# Design review of a minibinder against a Synechococcales thioredoxin family protein

The binder covered a mixed surface of helices and loops on the target, a thioredoxin family protein from Synechococcales. This surface comprised a cysteine pair with a neighbouring leucine, a stretch of acidic and aliphatic residues, and a loop rich in proline and arginine. All structures and effects on binding described here came from computational prediction, not laboratory measurement.

Target sequence: MAALPPLTLFSREGCCLCAGLADRLAALPLPPQLQVVDIDTDPALKARYDLEVPVLAVGRSSGLIELPRVPPRLRGDGLERWLGKALAALSPPPA

Starting binder, 64 residues: DNNESKKILYKAIEFFKRLLAKAKSDEARHKYKYAIRQFQIAIESDEEEEDTEEFVAMVTKQVL

At the start, the binder's second helix lay along target Asp50 to Val53 and reached Arg69. Its third helix spanned from target Pro72 and Arg73 to Cys15, Cys16 and Leu17, and the loop joining these helices met target Pro71 and Trp82. Each candidate was made by mutating the running best, initially this starting binder.

## Asparagine in place of Gln38

Binder Gln38, in the second helix, hydrogen-bonded to target Arg69 and the backbone of target Leu51. What asparagine produced in its place was weaker predicted binding, so the starting design stayed.

Asn38 kept the bond to Arg69 and touched target Leu17, but the backbone bond disappeared and the binder shifted on the target. An amide on a chain one methylene shorter probably could not reach both original partners.

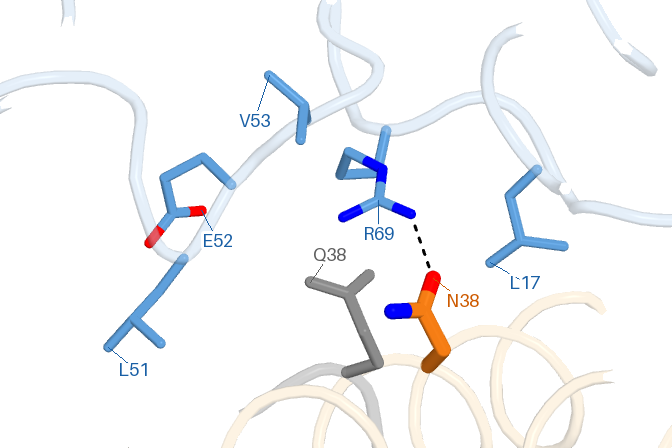
Asparagine in place of binder Gln38, with the old side chain gray, the new one orange, and target residues, including Leu17, Leu51 and Arg69, blue. Throughout, dashed lines are the polar contacts of just the one model drawn; only those that persist from model to model count as bonds in the text.

## Glutamate in place of Asp51

Binder Asp51, in the third helix, rested against target Arg73. With glutamate included there, the binder was predicted to track the running best closely, and the mutation was not kept.

Glu51 formed a salt bridge with Arg73, while binder Glu47 lost its packing against target Trp82. Surface ion pairs compete with water, which may explain why the new one brought no clear benefit.

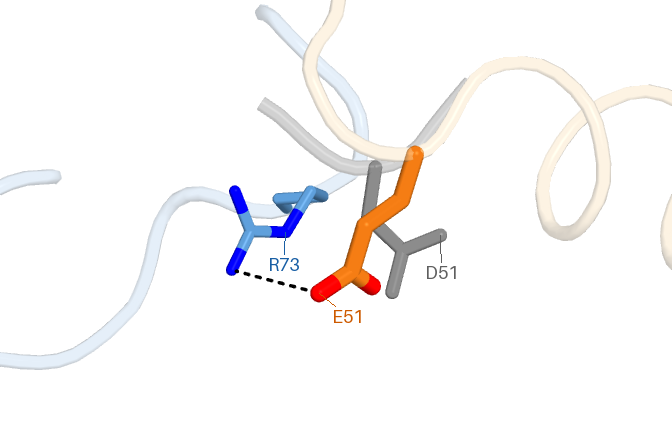
Glutamate in place of binder Asp51, beside target Arg73.

## Tryptophan in place of Ile41, leucine in place of Gln62

Binder Ile41, in the second helix, lay against target Arg69. Binder Gln62, late in the third helix, touched target Cys15 and Cys16 and hydrogen-bonded to the backbone of Cys16 and Leu17. When the pair of mutations was assessed, the binder fell far below the running best in predicted binding and was set aside.

The model could not place this candidate reliably, leaving no contacts to interpret. Crowding by tryptophan and leucine's inability to make side-chain hydrogen bonds were both plausible causes.

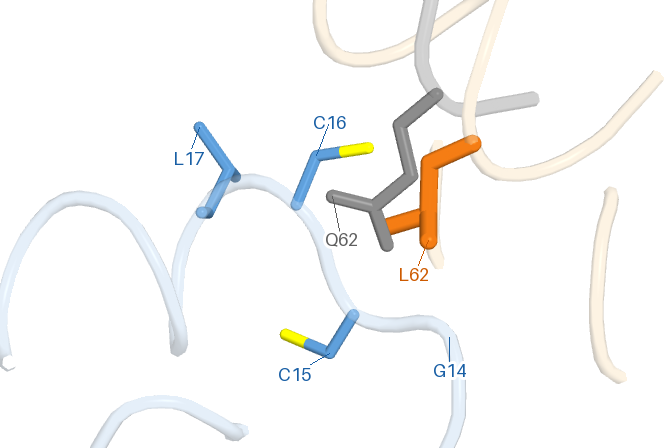
Leucine in place of binder Gln62, with target Gly14, Cys15, Cys16 and Leu17.

## Serine in place of Glu48

Binder Glu48 sat in the loop between the second and third helices and made no lasting contact with the target. The verdict on the serine variant was better predicted binding, and it became the running best.

Ser48 did not engage the target either, and neighbouring Glu47 lost its contacts with target Trp82, so the interface did not explain the gain. A small, uncharged residue may have suited this very acidic loop.

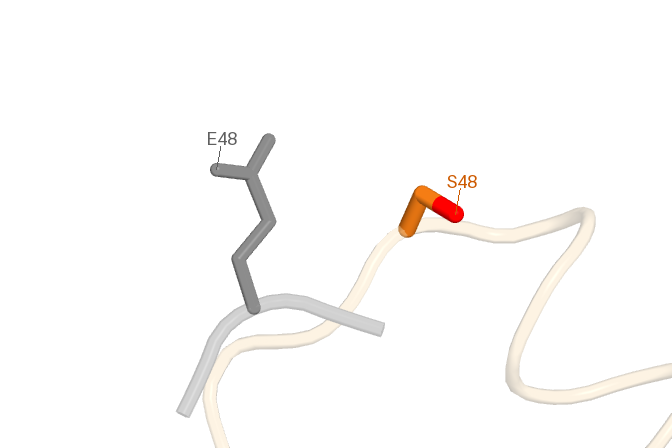
Serine in place of binder Glu48, with the old binder laid onto the new pose and no target residue near enough to draw.

## Valine in place of Ile41, glycine in place of Glu50

This candidate examined smaller residues at binder Ile41, which contacted target Arg69, and at Glu50, which grazed target Arg73 from the third helix. Predicted binding was diminished, and neither mutation was kept.

Val41 and Gly50 had the same partners as before, but binder Asp51 and Glu54 left target Arg73, and binder Arg37 came close to the like-charged target Arg69. Glycine may have loosened the helix, although valine's share could not be separated.

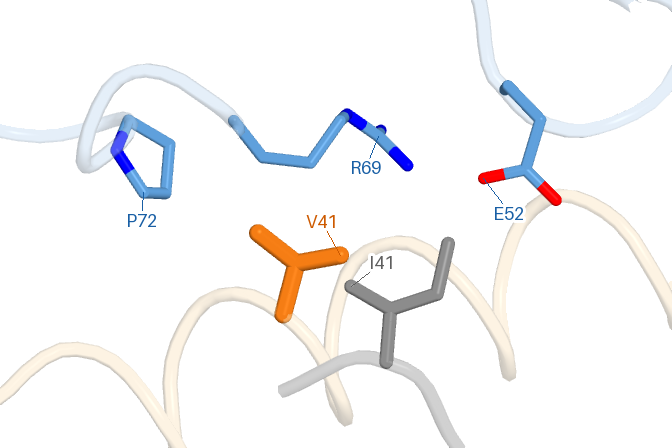
Valine in place of binder Ile41, with target Glu52, Arg69 and Pro72.

## Tyrosines in place of Gln38 and Glu54

Binder Gln38 hydrogen-bonded to the backbone of target Leu51, and binder Glu54, in the third helix, formed a salt bridge with target Arg73. The tyrosines produced far weaker predicted binding and were dropped.

No dependable arrangement of the complex emerged. A bulky ring may have fitted poorly where the glutamine approached the target backbone, and removing the acid could have added to the cost.

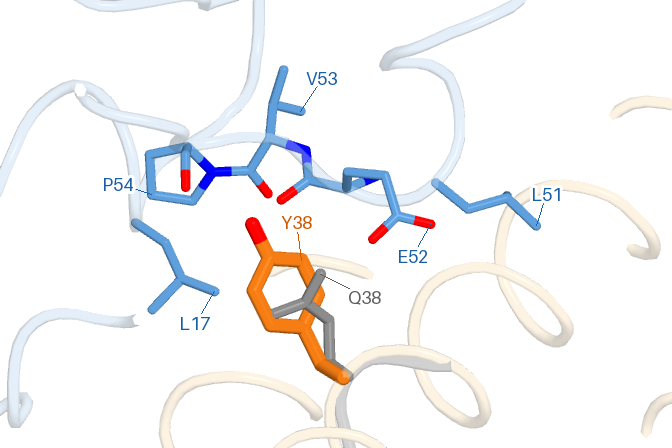
Tyrosine in place of binder Gln38, laid onto the earlier design's pose, with target Leu17 and Leu51 to Pro54.

## Glycine in place of Ser5

Binder Ser5, in the first helix, had no regular partner on the target. With glycine included, predicted binding stayed close to that of the running best, which was retained.

Gly5 also lay outside the interface. Glycine usually destabilizes helices, but so near the start of the chain it may have mattered little.

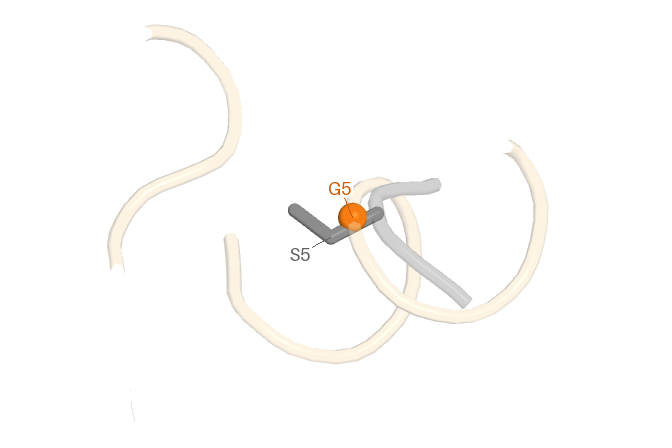
Glycine in place of binder Ser5, with no target residue near enough to draw.

## Tryptophan in place of Met58, leucine in place of Gln62

Binder Met58, in the third helix, leaned on target Leu17, while binder Gln62 touched the target's cysteine pair and bonded to the backbone of Cys16 and Leu17. On assessment, the candidate was predicted to underperform the running best and was not kept.

Trp58 still met Leu17, but Leu62 touched only Cys16. The lost backbone hydrogen bonds were a likely cost, and the larger ring found no new partner to offset them.

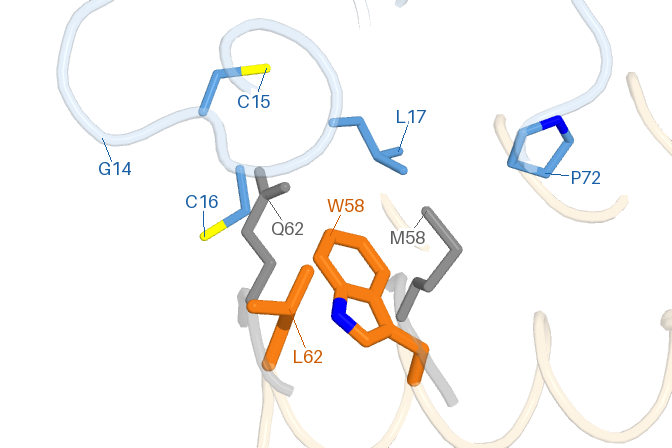
Leucine in place of binder Gln62 and tryptophan in place of Met58, with target Cys15, Cys16, Leu17 and Pro72.

## Arginine in place of Lys7, phenylalanine in place of His30, tryptophan in place of Tyr34

Binder Lys7 lay in the first helix, off the interface. In the second helix, His30 touched target Asp50 and Leu51 and hydrogen-bonded to Asp50. Binder Tyr34 sat against target Leu17, Leu51 and Val53 and bonded to the Val53 backbone. The finding for this variant was far worse predicted binding, and it was discarded.

Arg7 remained uninvolved. Phe30 added contact with target Arg12 but could not hydrogen-bond to Asp50, and Trp34 kept the tyrosine's interactions except the packing against Val53. Binder Gln62 also lost its bond to target Leu17. Depriving Asp50 of a polar partner was a plausible cause, though no mutation was tested alone.

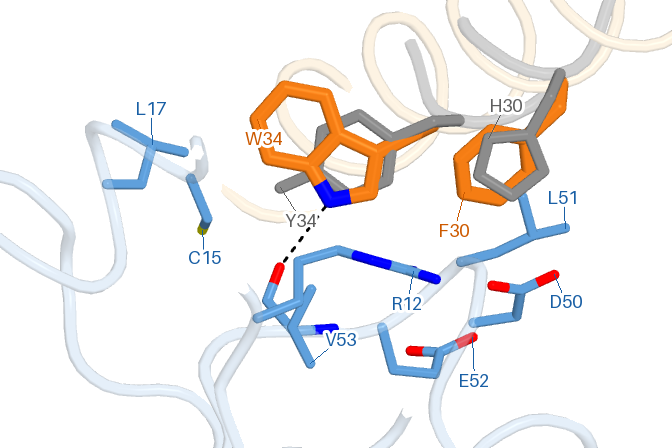
Tryptophan in place of binder Tyr34 and phenylalanine in place of His30, with target Arg12, Leu17, Asp50, Leu51 and Val53.

## Tryptophans in place of Tyr34 and Glu47

Examined here were binder Tyr34, which lay against target Leu17, Leu51 and Val53, and the loop residue Glu47, by now salt-bridged to target Arg69. Predicted binding was enhanced, and both tryptophans entered the running best.

Trp34 retained the leucine contacts and the Val53 backbone bond. Trp47 spread across target Arg69, Val70, Pro71 and Pro72, while binder Glu54 lost its salt bridge to target Arg73. A flat indole suits proline rings and the aliphatic stem of arginine, so this broader packing probably helped, although the gain belonged to the pair. Trp34 was evidently compatible with the site, which pointed suspicion for the preceding result toward Phe30.

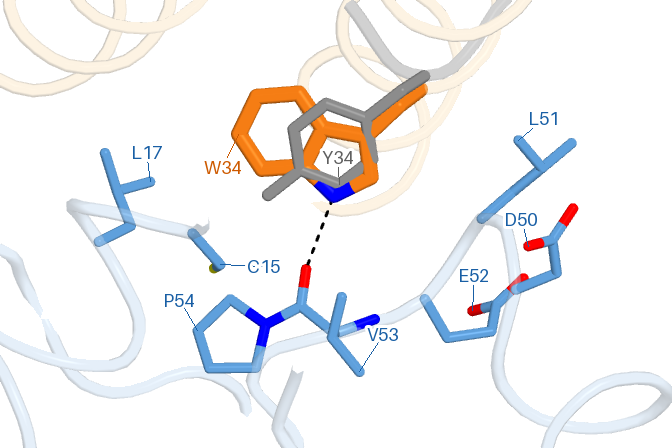
Tryptophan in place of binder Tyr34, with target Leu17, Leu51 and Val53 among the surrounding residues.

## Glutamate in place of Trp47, alanine in place of Met58

Binder Trp47 covered target Arg69 to Pro72, and binder Met58 now bridged target Leu17 and Pro72. What these mutations produced was much weaker predicted binding, so Trp47 and Met58 stayed.

Glu47 regained its salt bridge with Arg69 and touched Pro71, while Ala58 hardly reached Leu17. Binder Glu54 paired with target Arg73 again. The restored ion pairs apparently could not make up for nonpolar surface lost at both positions.

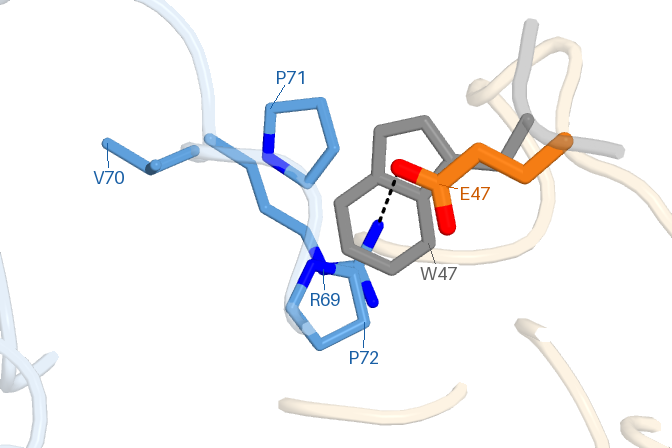
Glutamate in place of binder Trp47, with target Arg69, Val70, Pro71 and Pro72.

## Tryptophan in place of Gln38

Binder Gln38 linked target Arg69 and the Leu51 backbone through hydrogen bonds. With tryptophan included instead, the binder was predicted to trail the running best by a wide margin, and glutamine was kept.

Trp38 bonded to the backbone of target Glu52 and Val53 and touched Val53, Pro54 and Arg69, while binder Gln62 lost its packing against target Leu17. Wider contact did not mean a better fit. Together with the asparagine and tyrosine candidates, this suggested that the site favored glutamine's particular reach and slim polar tip.

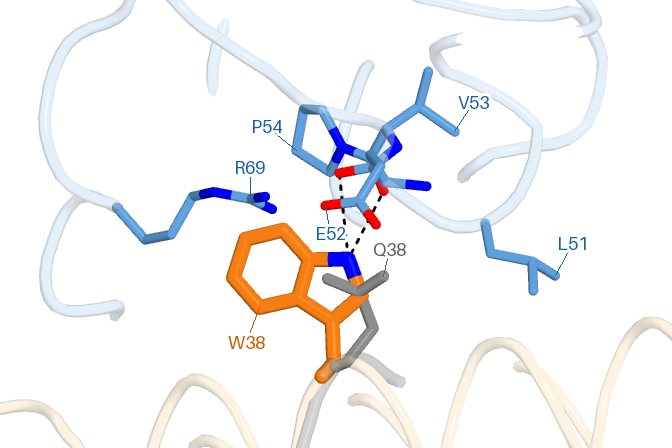
Tryptophan in place of binder Gln38, with target Leu51 to Pro54 and Arg69.

## Glutamate in place of Lys11

Binder Lys11, in the first helix, made no consistent contact with the target. When glutamate was assessed there, the binder was predicted to perform like the running best, and lysine remained.

Glu11 was equally uninvolved, which probably explained why reversing the charge mattered so little.

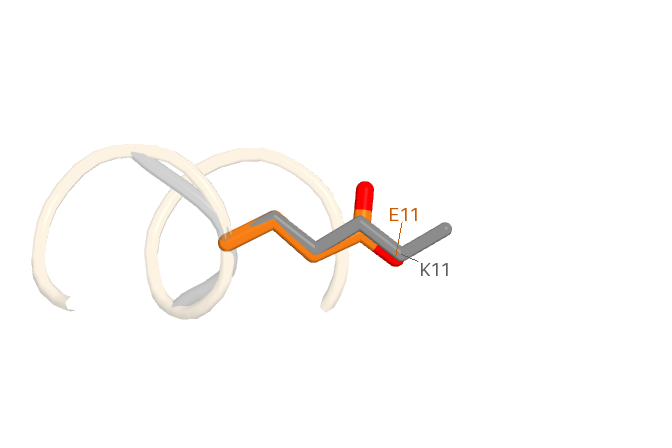
Glutamate in place of binder Lys11, with no target residue near enough to draw.

## Methionine in place of Trp47, tryptophan in place of Glu50, valine in place of Gln62

Binder Trp47 lay over target Arg69 to Pro72, Glu50 touched target Arg73, and Gln62 held target Cys15 to Leu17 through packing and backbone hydrogen bonds. The upshot for this variant was worse predicted binding, and it was not adopted.

Met47 fell out of contact, but Trp50 took over target Arg69, Pro71 and Pro72. Binder Asp51 lost its hold on target Pro72 and Arg73, and Val62 touched only target Cys16. The relocated indole apparently did not compensate for these losses.

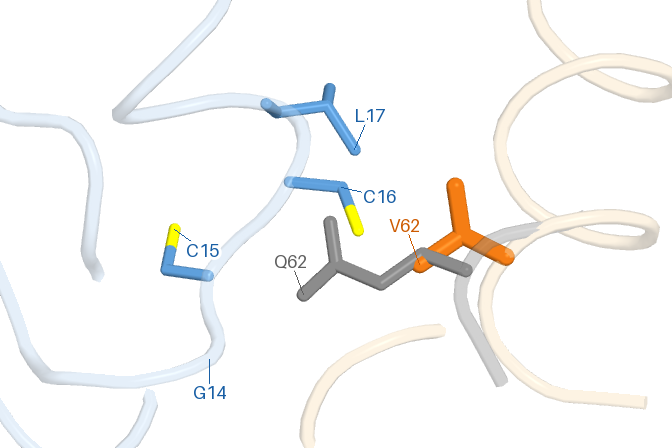
Valine in place of binder Gln62, with target Gly14, Cys15, Cys16 and Leu17.

## Phenylalanine in place of Arg37, glutamate in place of Met58, valine in place of Gln62

Binder Arg37, in the second helix, touched target Leu51 and formed a salt bridge with Glu52. Also examined were binder Met58, against target Leu17 and Pro72, and Gln62, bonded to the target backbone at Cys16 and Leu17. Predicted binding was greatly diminished, and the running best stood.

Phe37 kept the packing without the salt bridge, Glu58 put a charge against nonpolar Leu17, and Val62 only brushed Cys16. Each mutation removed a chemical match, so any of them could have contributed.

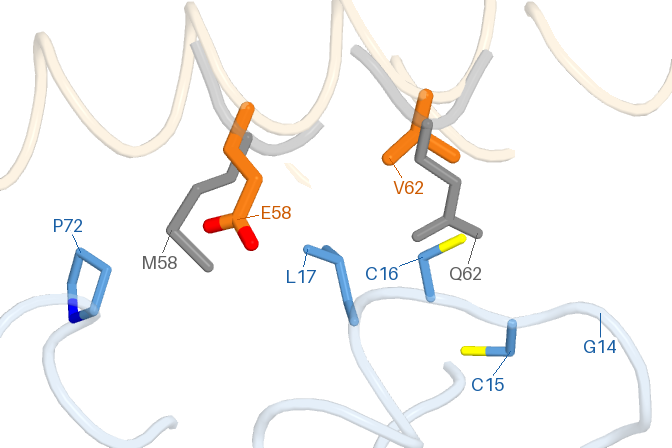
Valine in place of binder Gln62 and glutamate in place of Met58, with target Cys15, Cys16, Leu17 and Pro72.

## Arginine in place of Lys33, threonine in place of Ser45, arginine in place of Ala57

Binder Lys33, in the second helix, touched target Leu51. In the binder's loop, Ser45 skimmed target Arg69, while Ala57, in its third helix, had no stable target partner. Together the mutations produced tighter predicted binding, and all were carried forward.

Arg33 still touched Leu51, and neither Thr45 nor Arg57 held on to the target. Binder Asp51 gained a hydrogen bond to the backbone of target Arg73. A subtle reseating of the third helix may have helped, but the contacts singled out no mutation.

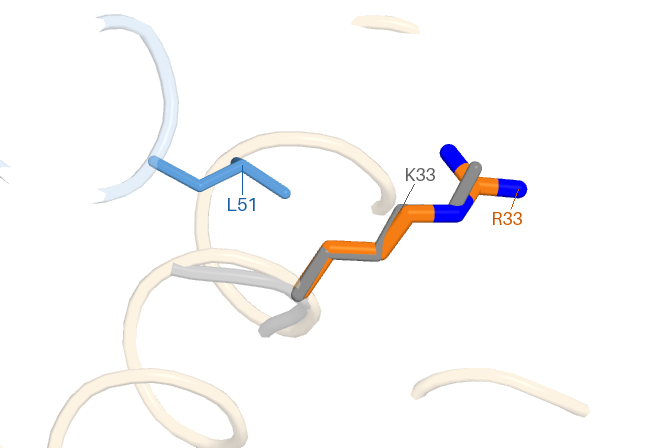
Arginine in place of binder Lys33, beside target Leu51.

## Arginine in place of His30, tyrosine in place of Glu50, leucine in place of Asp51

Binder His30 hydrogen-bonded to target Asp50 and touched target Leu51. Binder Glu50 met target Arg73, while binder Asp51 touched target Pro72 and held Arg73 by a salt bridge and a backbone bond. With these mutations included, predicted binding fell far short of the running best, and none was kept.

Arg30 lost the hydrogen bond and approached the positively charged target Arg12. Tyr50 reached target Pro71 and Pro72, but the new leucine scarcely met Arg73. Charge repulsion and the missing polar interactions were both likely costs.

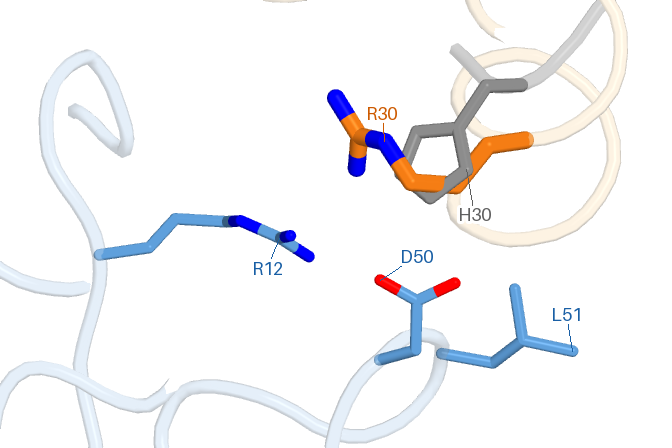
Arginine in place of binder His30, with target Arg12, Asp50 and Leu51.

## The best design

The best design carried Arg33, Trp34, Thr45, Trp47, Ser48 and Arg57. It was predicted to bind far better than the start, and its interface was modelled with confidence.

Final binder: DNNESKKILYKAIEFFKRLLAKAKSDEARHKYRWAIRQFQIAIETDWSEEDTEEFVRMVTKQVL

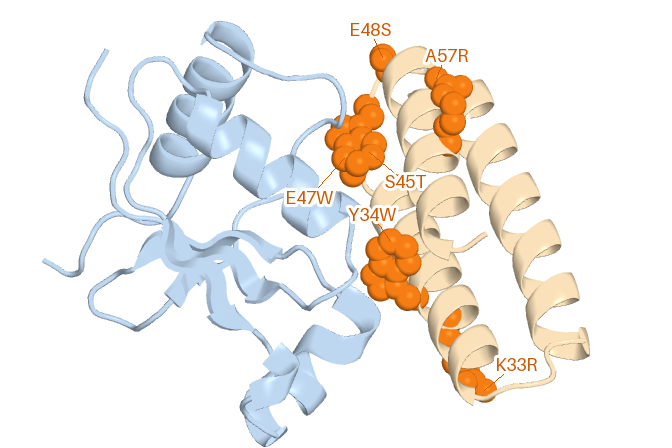
The whole final complex, with the target pale blue, the binder pale orange, and side chains that differ from the start as orange spheres.

## What the predictions favored for this target

Along target Asp50 to Val53, the predictions favored an aromatic residue flanked by well-matched polar ones. Binder Trp34 covered target Leu17 and Leu51 and bonded to the Val53 backbone, with binder Arg33 also against Leu51. Binder His30 and Arg37 partnered target Asp50 and Glu52, respectively. The clearest preference was for glutamine at binder position 38, where both a shorter amide and a large ring weakened predicted binding on their own.

On the target's Arg69 to Arg73 loop, the favored binder residues were Ile41 against Arg69, a broad indole at position 47 over the prolines, Phe55 against Pro72, and acids at positions 50, 51 and 54 around Arg73. Near the cysteines, they were the flexible, nonpolar Met58 on target Leu17 and the Gln62 amide on the adjoining backbone. These preferences rested on combined mutations or on contacts alone, so they were less certain.

The predictions argued against replacing hydrogen-bonding or salt-bridging residues with hydrophobic ones at binder positions 30, 37, 51 and 62. They also disfavored candidates that shrank or charged position 58, or brought positive charge near target Arg12.